# Testing swaps on a minibinder for a DUF1795 domain-containing protein

The target is a DUF1795 domain-containing protein from Methanobacteriaceae.

Target sequence: MAPQHYDENGISFNYPANWKTGVITDLPGAVVGISESGNVDVKIFKKQMPADSNLETVYNDSLTNQTIELDEYGYQQISSKTITVDGVRTYENIYQTGKNSTQTRQKIRQVWLEKNGYIYTIICTVIPPEDFPEKNMAFDEIINSFHVS

Starting minibinder sequence: MSEEEKKEELKRLIQEAFAEIVEENPSFENFYPVIAVEKVADYILNGGKLSPEESINDLVKDEEVLEKLLEKVKEKQ

Modelled complex:
């Protein structure tokens, strides 16, 4: 089946035919969520670039904050690297959380991109982490087609 | 106040509780990303019972994080 196309709120991307767009929480900067299920989804945020900062600094600070804030949840960094999205250099980290029986084991792929003074984050989540290789193809489809108007 | 208006108020409290959790720890944004405020409201109104086809992950992606959310909502009521 052909992929679906999202084009609203100043962004566009292609996503799988069997996924649905939905409302994410009214968190600051939330733009849209798309999901296959409660176990597999992608969320997109748009936030203003902090004064006198840059994408690399924001990204590195975010990695530091993740280590501190998610330590109780068993934060484990898997990778951190640069990739190209929408014609610009972006930052990507992949990590896992969940260390005890009351915590959900999940794997997250997150991309930080700057355009027009805004930071866009694309947050891809899969539960359980073992499903990541299969579901990452859908994340690639969304990320590789992502465009800021 | 109608039943619909009471549910909409509960949804507002749920949204505020999420915002507070994320303000305290911004990385939790990654934990709460797709939450159906409607489904959490229904869960609360149904006495903490999931529909037969639902899991905790349809509400919040972690049981401990759901408990934290519910505690904050209770404090606002």
């Amino acid at each position: 089946m052909a992929p679906q196309h999202y084009d609203e709120n100043g962004i566009s991307f292609n996503y799988p035919a069997n996924w649905k767009t939905g409302v994410i929480t009214d968190l600051p900067g939330a733009v849209v969520g798309i999901s296959e299920s409660g176990n597999v989804d992608v969320k997109i945020f748009k936030k203003q670039m902090p004064a006198d900062s840059n994408l690399e600094t924001v990204y590195n600070d975010s990695l530091t904050n993740q280590t501190i804030e998610l330590d109780e949840y068993g934060y484990q960094q898997i990778s951190s690297k640069t990739i190209t999205v929408d014609g610009v250099r972006t930052y990507e980290n992949i990590y896992q959380t969940g260390k005890n029986s009351t915590q959900t084991r999940q794997k997250i792929r997150q991309v930080w991109l700057e355009k027009n003074g805004y930071i866009y984050t694309i947050i891809c989540t899969v539960i359980p982490p073992e499903d990541f290789p299969e579901k990452n193809m859908a994340f690639d489809e969304i990320i590789n087609s992502f465009h800021v108007s | 106040m109608s039943e619909e208006e009471k549910k909409e108020e509960l949804k507002r409290l749920i949204q505020e509780a999420f915002a507070e959790i994320v303000e305290e720890n911004p990385s939790f944004e990654n934990f709460y990303p797709v939450i159906a405020v409607e489904k959490v409201a229904d869960y609360i109104l149904n006495g903490g019972k999931l529909s037969p086809e639902e899991s905790i992950n349809d509400l919040v992606k972690d049981e401990e994080v759901l408990e934290k959310l519910l505690e904050k909502v209770k404090e606002k009521q």

Every structure and every binding outcome described here is computed by a model; none has been measured.

## F31N

Q: F31 sits in the binder's second helix. The first candidate puts asparagine there. Is the F31N variant predicted to be a stronger binder than the reference, meaning the best design so far (here, the starting one)?

A: No, it is predicted to be a far weaker binder, so the reference stays. F31 rests against the target's L70, Y73 and T97. With N31 the model no longer settles on a trustworthy arrangement, so there are no new contacts to read. A likely reason is that a small polar side chain is a poor replacement for an aromatic ring beside L70 and Y73.

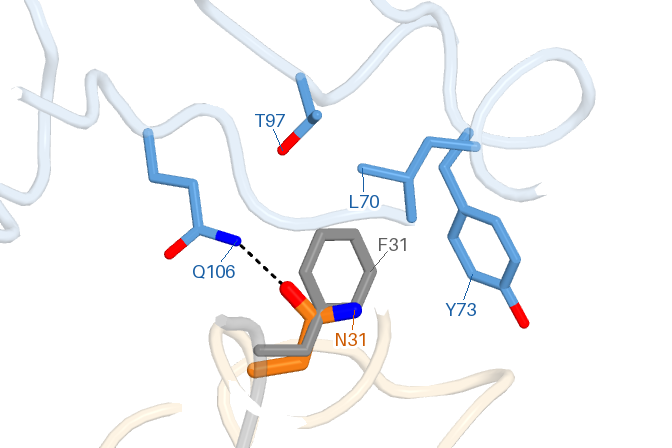
Close-up of F31N, with the old side chain in gray, the new one in orange and the target's L70, Y73, T97 and Q106 in blue. Here and below, any dashes link polar atoms that lie close in one sampled model; only those that persist from model to model count as bonds in the text.

## F31L

Q: The same binder position now receives leucine, which is greasy but not aromatic. Would F31L be expected to help or hurt the interaction with the target?

A: Hurt, and by a large margin in the prediction; the reference is unchanged. Again the modelled complex is too uncertain to show what L31 touches in place of the target's L70, Y73 and T97. Since leucine is hydrophobic too, greasiness alone seems not to be enough, and the aromatic ring itself probably matters.

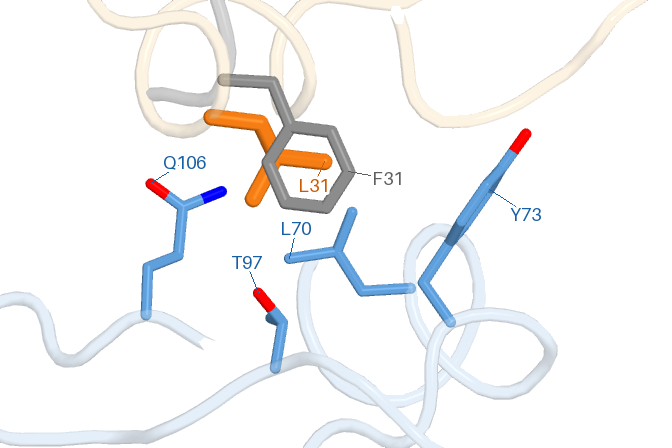
Close-up of F31L beside the target's L70, Y73, T97 and Q106.

## F31I

Q: Isoleucine is the next candidate at binder position 31. Summarise the predicted binding consequence of the F31I variant for the target.

A: Reduced binding is predicted, though the drop is not as steep as a collapse, and the reference stays. I31 still meets the target's L70 but loses Y73 and T97. Elsewhere, the binder's S27 lets go of the target's Q66, and E64 of T102. The narrower contact fits the idea that this spot favors a broad aromatic side chain. The contacts do not explain why isoleucine fares better than leucine.

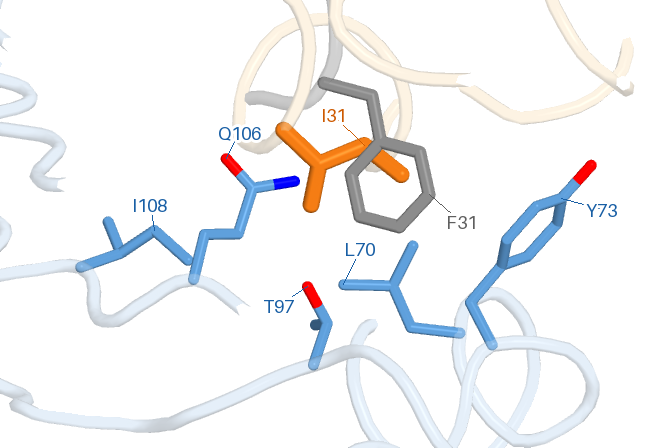
Close-up of F31I beside the target's L70, Y73, T97, Q106 and I108.

## P33K

Q: P33 lies in the loop after the binder's second helix. Compare the P33K variant with the reference: which is predicted to bind the target more tightly?

A: The reference does, by a wide margin in the prediction, and it is kept. P33 leans on the target's K43. The model gives no dependable placement for K33, so its contacts stay unknown. One plausible reason is charge: the swap brings a positive side chain to a place where the target already offers a positive lysine.

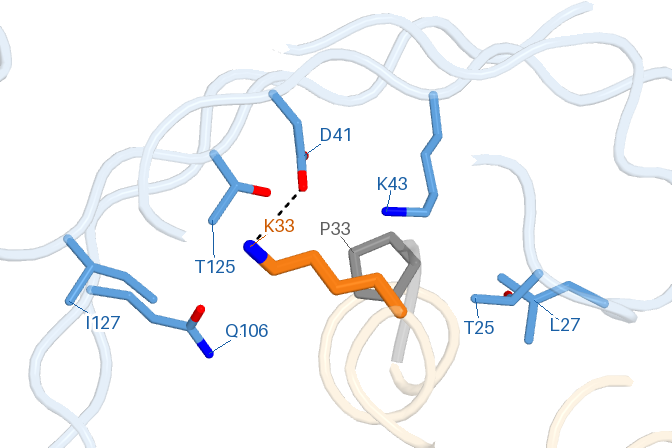
Close-up of P33K beside the target's T25, L27, D41, K43, Q106, T125 and I127.

## E29A

Q: E29 is in the binder's second helix, and this candidate trims it to alanine. Is the E29A variant predicted to be a stronger binder?

A: No, it is predicted to be much weaker, and the reference stays. E29 lies against the target's F45 and forms a salt bridge with its K47. No reliable pose emerges for A29. Alanine has neither a charge to pair with K47 nor much bulk to offer F45, which probably accounts for the loss.

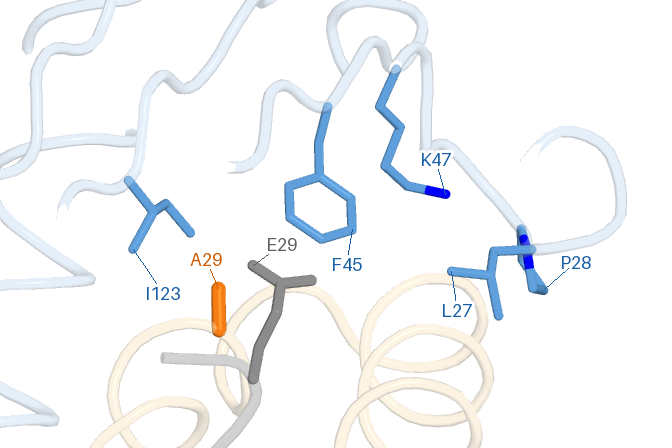
Close-up of E29A beside the target's L27, P28, F45, K47 and I123.

## K61R

Q: K61 sits in a loop before the binder's last helix. This candidate exchanges one positive side chain for another. Would K61R be expected to help or hurt the interaction with the target?

A: Help, according to the prediction, and K61R is carried forward as the new reference. R61 keeps the hydrogen bond to the backbone of the target's G38, the salt bridge with D41, and the packing against T125 and I127. It gives up a backbone hydrogen bond to T104 and comes near the like-charged K43. Elsewhere, the binder's E29 gains a backbone hydrogen bond to K43, while N30 loses its hydrogen bond to Q110. With gains and losses so mixed, the contacts do not clearly explain the improvement.

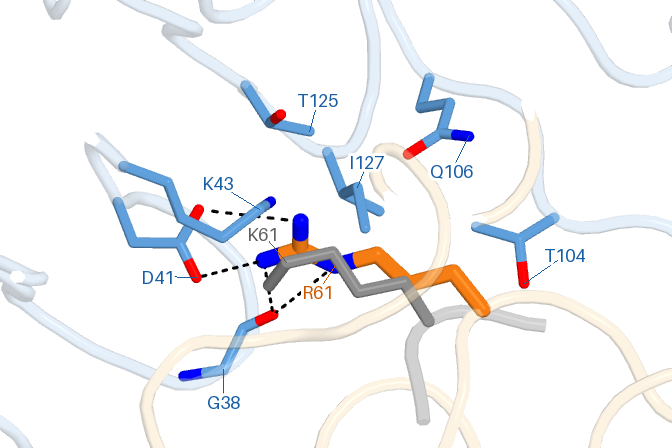
Close-up of K61R beside the target's G38, D41, K43, T104, Q106, T125 and I127.

## F28L

Q: F28 is another aromatic residue in the binder's second helix. Summarise the predicted binding consequence of the F28L variant for the target.

A: Enhanced binding is predicted, and F28L joins K61R in the reference. L28 keeps the contact with the target's Y73 but drops the one with L70. Around it, the binder's N25 gains a hydrogen bond to the backbone of E69, N30 regains its hydrogen bond to Q110, and F31 regains T97. A smaller side chain may let its neighbors settle better, though that is only an inference.

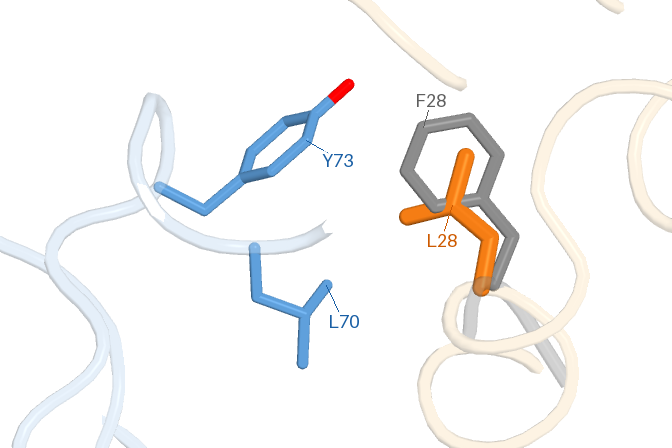
Close-up of F28L beside the target's L70 and Y73.

## R61Y

Q: The binder's loop position 61, now arginine, is given tyrosine. Compare the R61Y variant with the reference: which is predicted to bind the target more tightly?

A: The reference does, with a large predicted gap, so R61 stays. Y61 still hydrogen-bonds to the target's D41, touches Q106, T125 and I127, and gains a backbone hydrogen bond to T104. What it loses is the salt bridge with D41 and the hydrogen bond to the backbone of G38. Tyrosine has no positive charge to set against D41, and that is the likeliest cost.

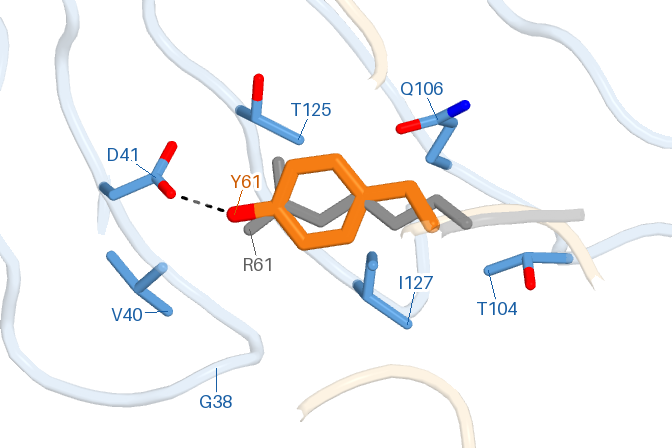
Close-up of R61Y beside the target's G38, V40, D41, T104, Q106, T125 and I127.

## E63D

Q: E63 opens the binder's last helix. The candidate keeps the negative charge but shortens the side chain. Is the E63D variant predicted to be a stronger binder?

A: No, it is predicted to be weaker, and the reference stays. E63 packs against the target's T102 and shares a hydrogen bond with it, backbone to backbone. D63 only grazes T102. The charge is the same in both, so the shorter reach of aspartate is a reasonable suspect.

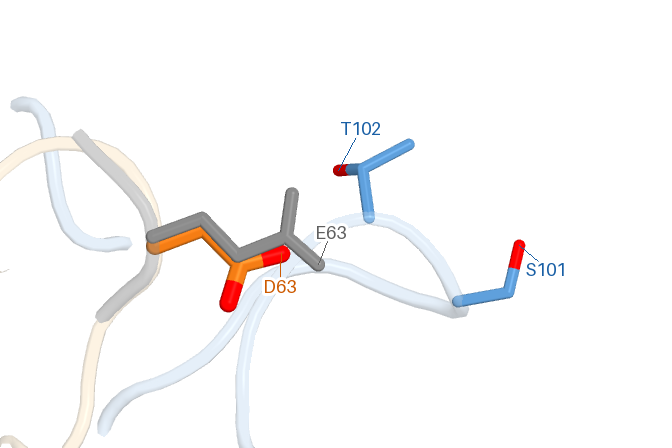
Close-up of E63D beside the target's S101 and T102.

## N30D

Q: N30 sits in the middle of the binder's second helix. Would N30D, a swap of nearly equal size that adds a negative charge, be expected to help or hurt the interaction with the target?

A: Hurt, in the prediction, and the reference is kept. Yet D30 retains the hydrogen bonds to the target's Y95 and Q110 and the packing on I123, and even adds a backbone hydrogen bond to K43. The contacts therefore do not explain the result. The added charge may be unwelcome among partners that a neutral side chain already satisfies.

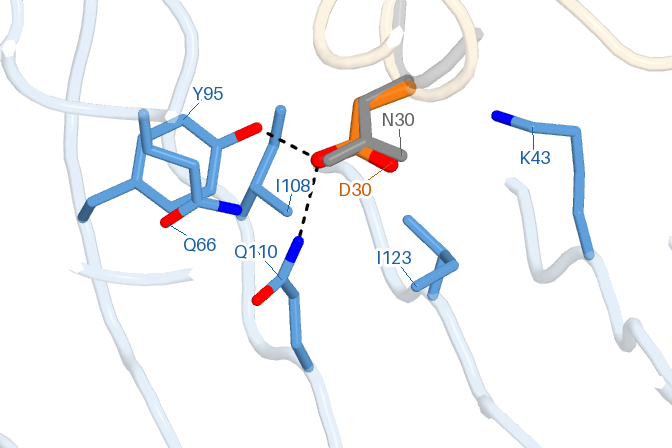
Close-up of N30D beside the target's K43, Q66, Y95, I108, Q110 and I123.

## D58L

Q: D58 lies in the binder's loop near position 61. Summarise the predicted binding consequence of the D58L variant for the target.

A: Reduced binding is predicted, and the reference stays. D58 has only a slight touch on the target's G38, whereas L58 packs against it properly. Nearby, the binder's N57 trades its hydrogen bond to T104 for packing, and R61 does the reverse through its backbone. More contact at position 58 does not bring better predicted binding, so the lost negative charge may matter more.

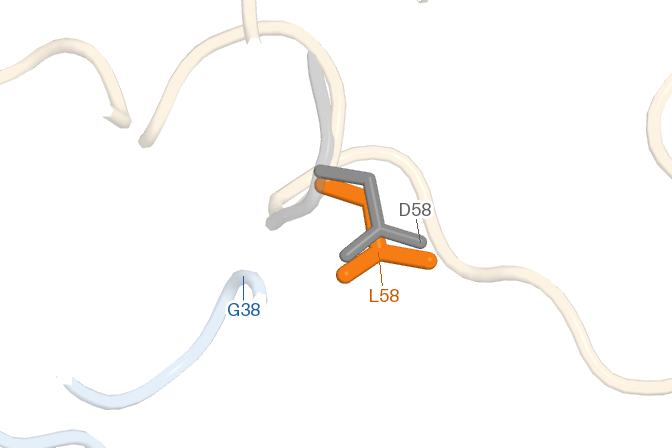
Close-up of D58L beside the target's G38.

## I35V

Q: I35 is in the loop leading into the binder's third helix. Compare the I35V variant with the reference: which is predicted to bind the target more tightly?

A: The reference does, in the prediction, and it stays. I35 packs on the target's G38, while the slightly smaller V35 has no lasting contact with the target. Elsewhere there are gains: the binder's Q15 hydrogen-bonds to T25, F31 reaches Q106, and Y32 reaches L27. The lost touch on G38 is a small change, and the contacts leave its importance uncertain.

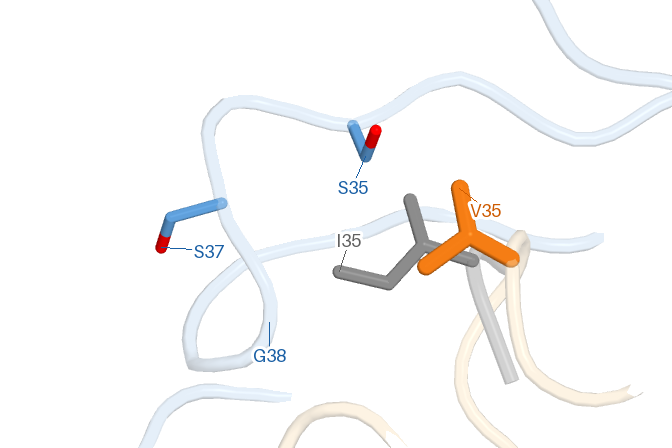
Close-up of I35V beside the target's S35, S37 and G38.

## P26D

Q: P26 stands at the start of the binder's second helix. Is the P26D variant predicted to be a stronger binder?

A: No, it is predicted to be far weaker, and the reference is unchanged. Both P26 and D26 merely brush the target's E69, and the binder's Y32 and R61 even pick up contacts with L27 and T125. The plainest inference is charge: the swap sets a negative side chain beside the target's own negative E69.

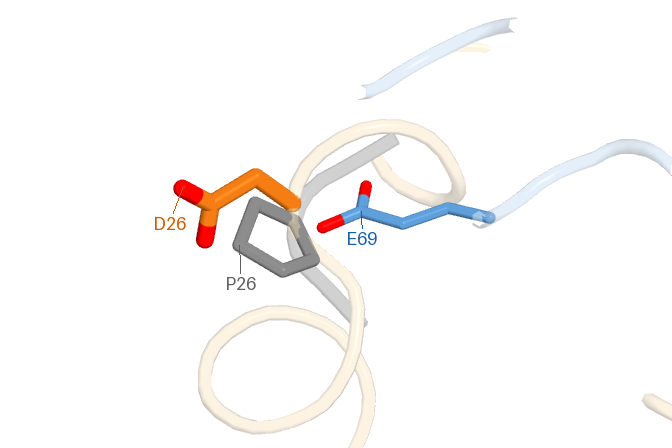
Close-up of P26D beside the target's E69.

## E29L

Q: Binder position 29 comes up again, this time with leucine, on a reference that now carries K61R and F28L. Would E29L be expected to help or hurt the interaction with the target?

A: Neither, really; the prediction is about level, and E29 is retained. L29 loses the salt bridge with the target's K47 but keeps F45 and adds L27. Hydrophobic contact probably makes up for the missing charge pair, something the much smaller alanine could hardly do.

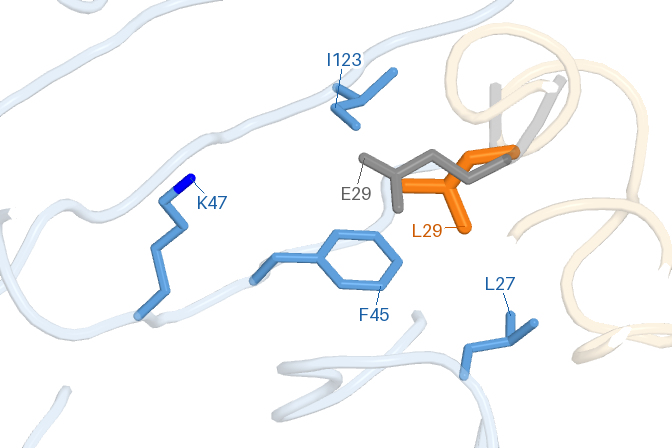
Close-up of E29L beside the target's L27, F45, K47 and I123.

## R61V

Q: Valine, small and uncharged, is now the candidate at the binder's loop position 61. Summarise the predicted binding consequence of the R61V variant for the target.

A: Strongly reduced binding is predicted, so R61 remains in the reference. V61 touches the target's Y73 and makes backbone hydrogen bonds with T104. Gone are the salt bridge with D41, the hydrogen bond to the backbone of G38, and the packing on T125 and I127. As with tyrosine, the missing positive charge is the likely common fault.

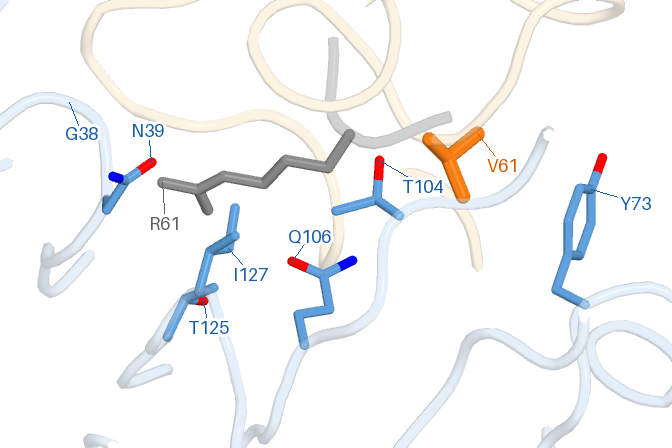
Close-up of R61V beside the target's G38, N39, Y73, T104, Q106, T125 and I127.

## N25Y

Q: N25 is in the loop just before the binder's second helix. Compare the N25Y variant with the reference: which is predicted to bind the target more tightly?

A: Neither; they look equivalent in the prediction, and the reference is kept. Y25 gives up the hydrogen bond to the backbone of the target's E69 but still packs against that residue. The binder's S27 gains Q66 and Y32 gains L27, while R61 loses T104. The larger side chain's contact with E69 may offset the lost hydrogen bond.

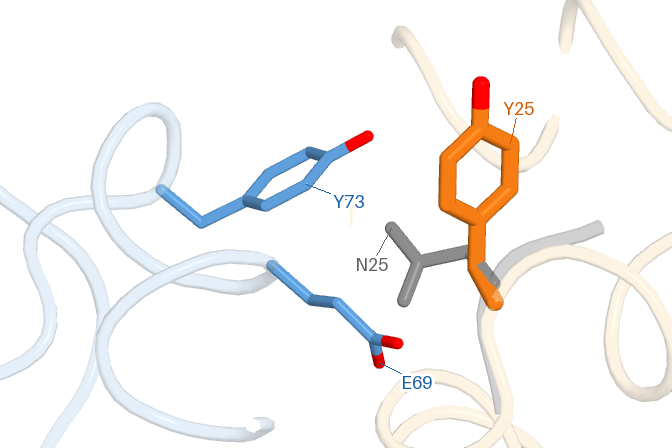
Close-up of N25Y beside the target's E69 and Y73.

## D58S

Q: Position 58 in the binder's loop is tried with serine, which is small and polar but uncharged. Is the D58S variant predicted to be a stronger binder?

A: No, it is predicted to be weaker, and D58 stays. S58 grazes the target's G38 just as D58 does, so the direct contacts explain little. Like leucine before it, serine removes the negative charge, which is the simplest feature the two weaker candidates share.

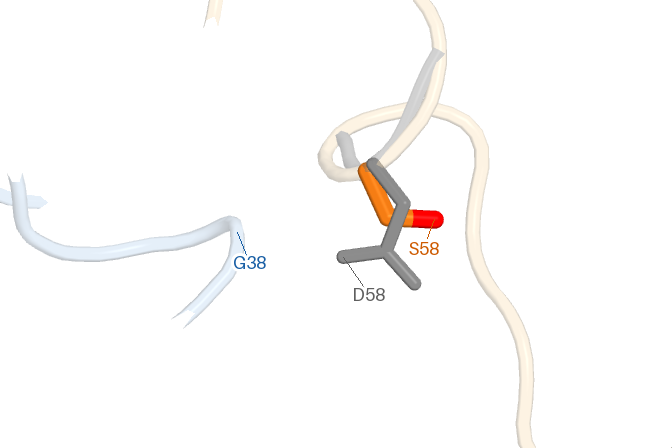
Close-up of D58S beside the target's G38.

## I35A

Q: Binder position 35 is now cut back to alanine. Would I35A be expected to help or hurt the interaction with the target?

A: Help, in the prediction, and I35A is carried forward. A35 gives up packing on the target's G38 but gains a hydrogen bond with V23, backbone to backbone. The binder's D58 now hydrogen-bonds to the backbone of G38, while R61 loses its packing on T104 and Q106. The small side chain may permit a closer backbone approach. Valine also left G38, without gaining the V23 bond, so losing that packing cannot by itself be what decides the outcome.

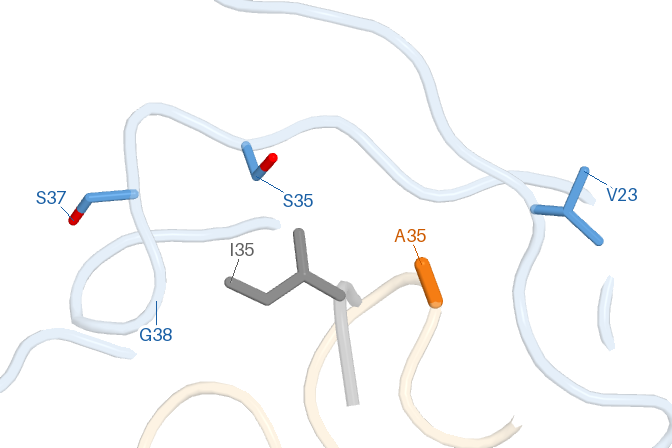
Close-up of I35A beside the target's V23, S35, S37 and G38.

## The design after the last swap

The overall best design carries K61R, F28L and I35A, and is predicted to bind far better than the starting one.

Final minibinder sequence: MSEEEKKEELKRLIQEAFAEIVEENPSLENFYPVAAVEKVADYILNGGKLSPEESINDLVRDEEVLEKLLEKVKEKQ

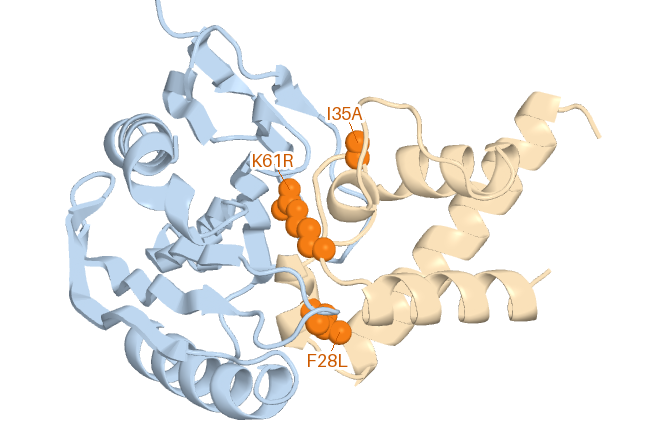
The whole final complex, with the target in pale blue, the binder in pale orange, and the side chains that differ from the start shown as orange spheres.

## What this target wants from a binder

The predictions favor a second helix with a firm aromatic anchor. F31, set against the target's L70, Y73 and T97, outdoes asparagine, leucine and isoleucine. Position 28 is different: there leucine, still touching Y73, is preferred to phenylalanine.

Position 29 needs a side chain with some reach. Glutamate pairs with K47, and leucine does about as well by hydrophobic contact, but alanine fares badly. That comparison is imperfect, because alanine was tried on an earlier reference. N30 is best left neutral, hydrogen-bonded to Y95 and Q110.

In the loop before the last helix, position 61 calls for a positive charge facing the target's D41, with arginine favored over lysine and both tyrosine and valine far behind. An aspartate at 58 is also favored, though its contacts only partly show why. At 63, glutamate's longer side chain is preferred to aspartate's.

Position 35 favors alanine, but size is no simple guide, since valine does worse than isoleucine. Position 25 is more forgiving, accepting asparagine or tyrosine beside E69.

What to avoid, on these predictions, is a negative charge at 26 near the target's E69, a lysine at 33 near its K43, and any swap that leaves D41 without its positive partner. These are modelled preferences, and whether any of these designs binds in reality remains unknown.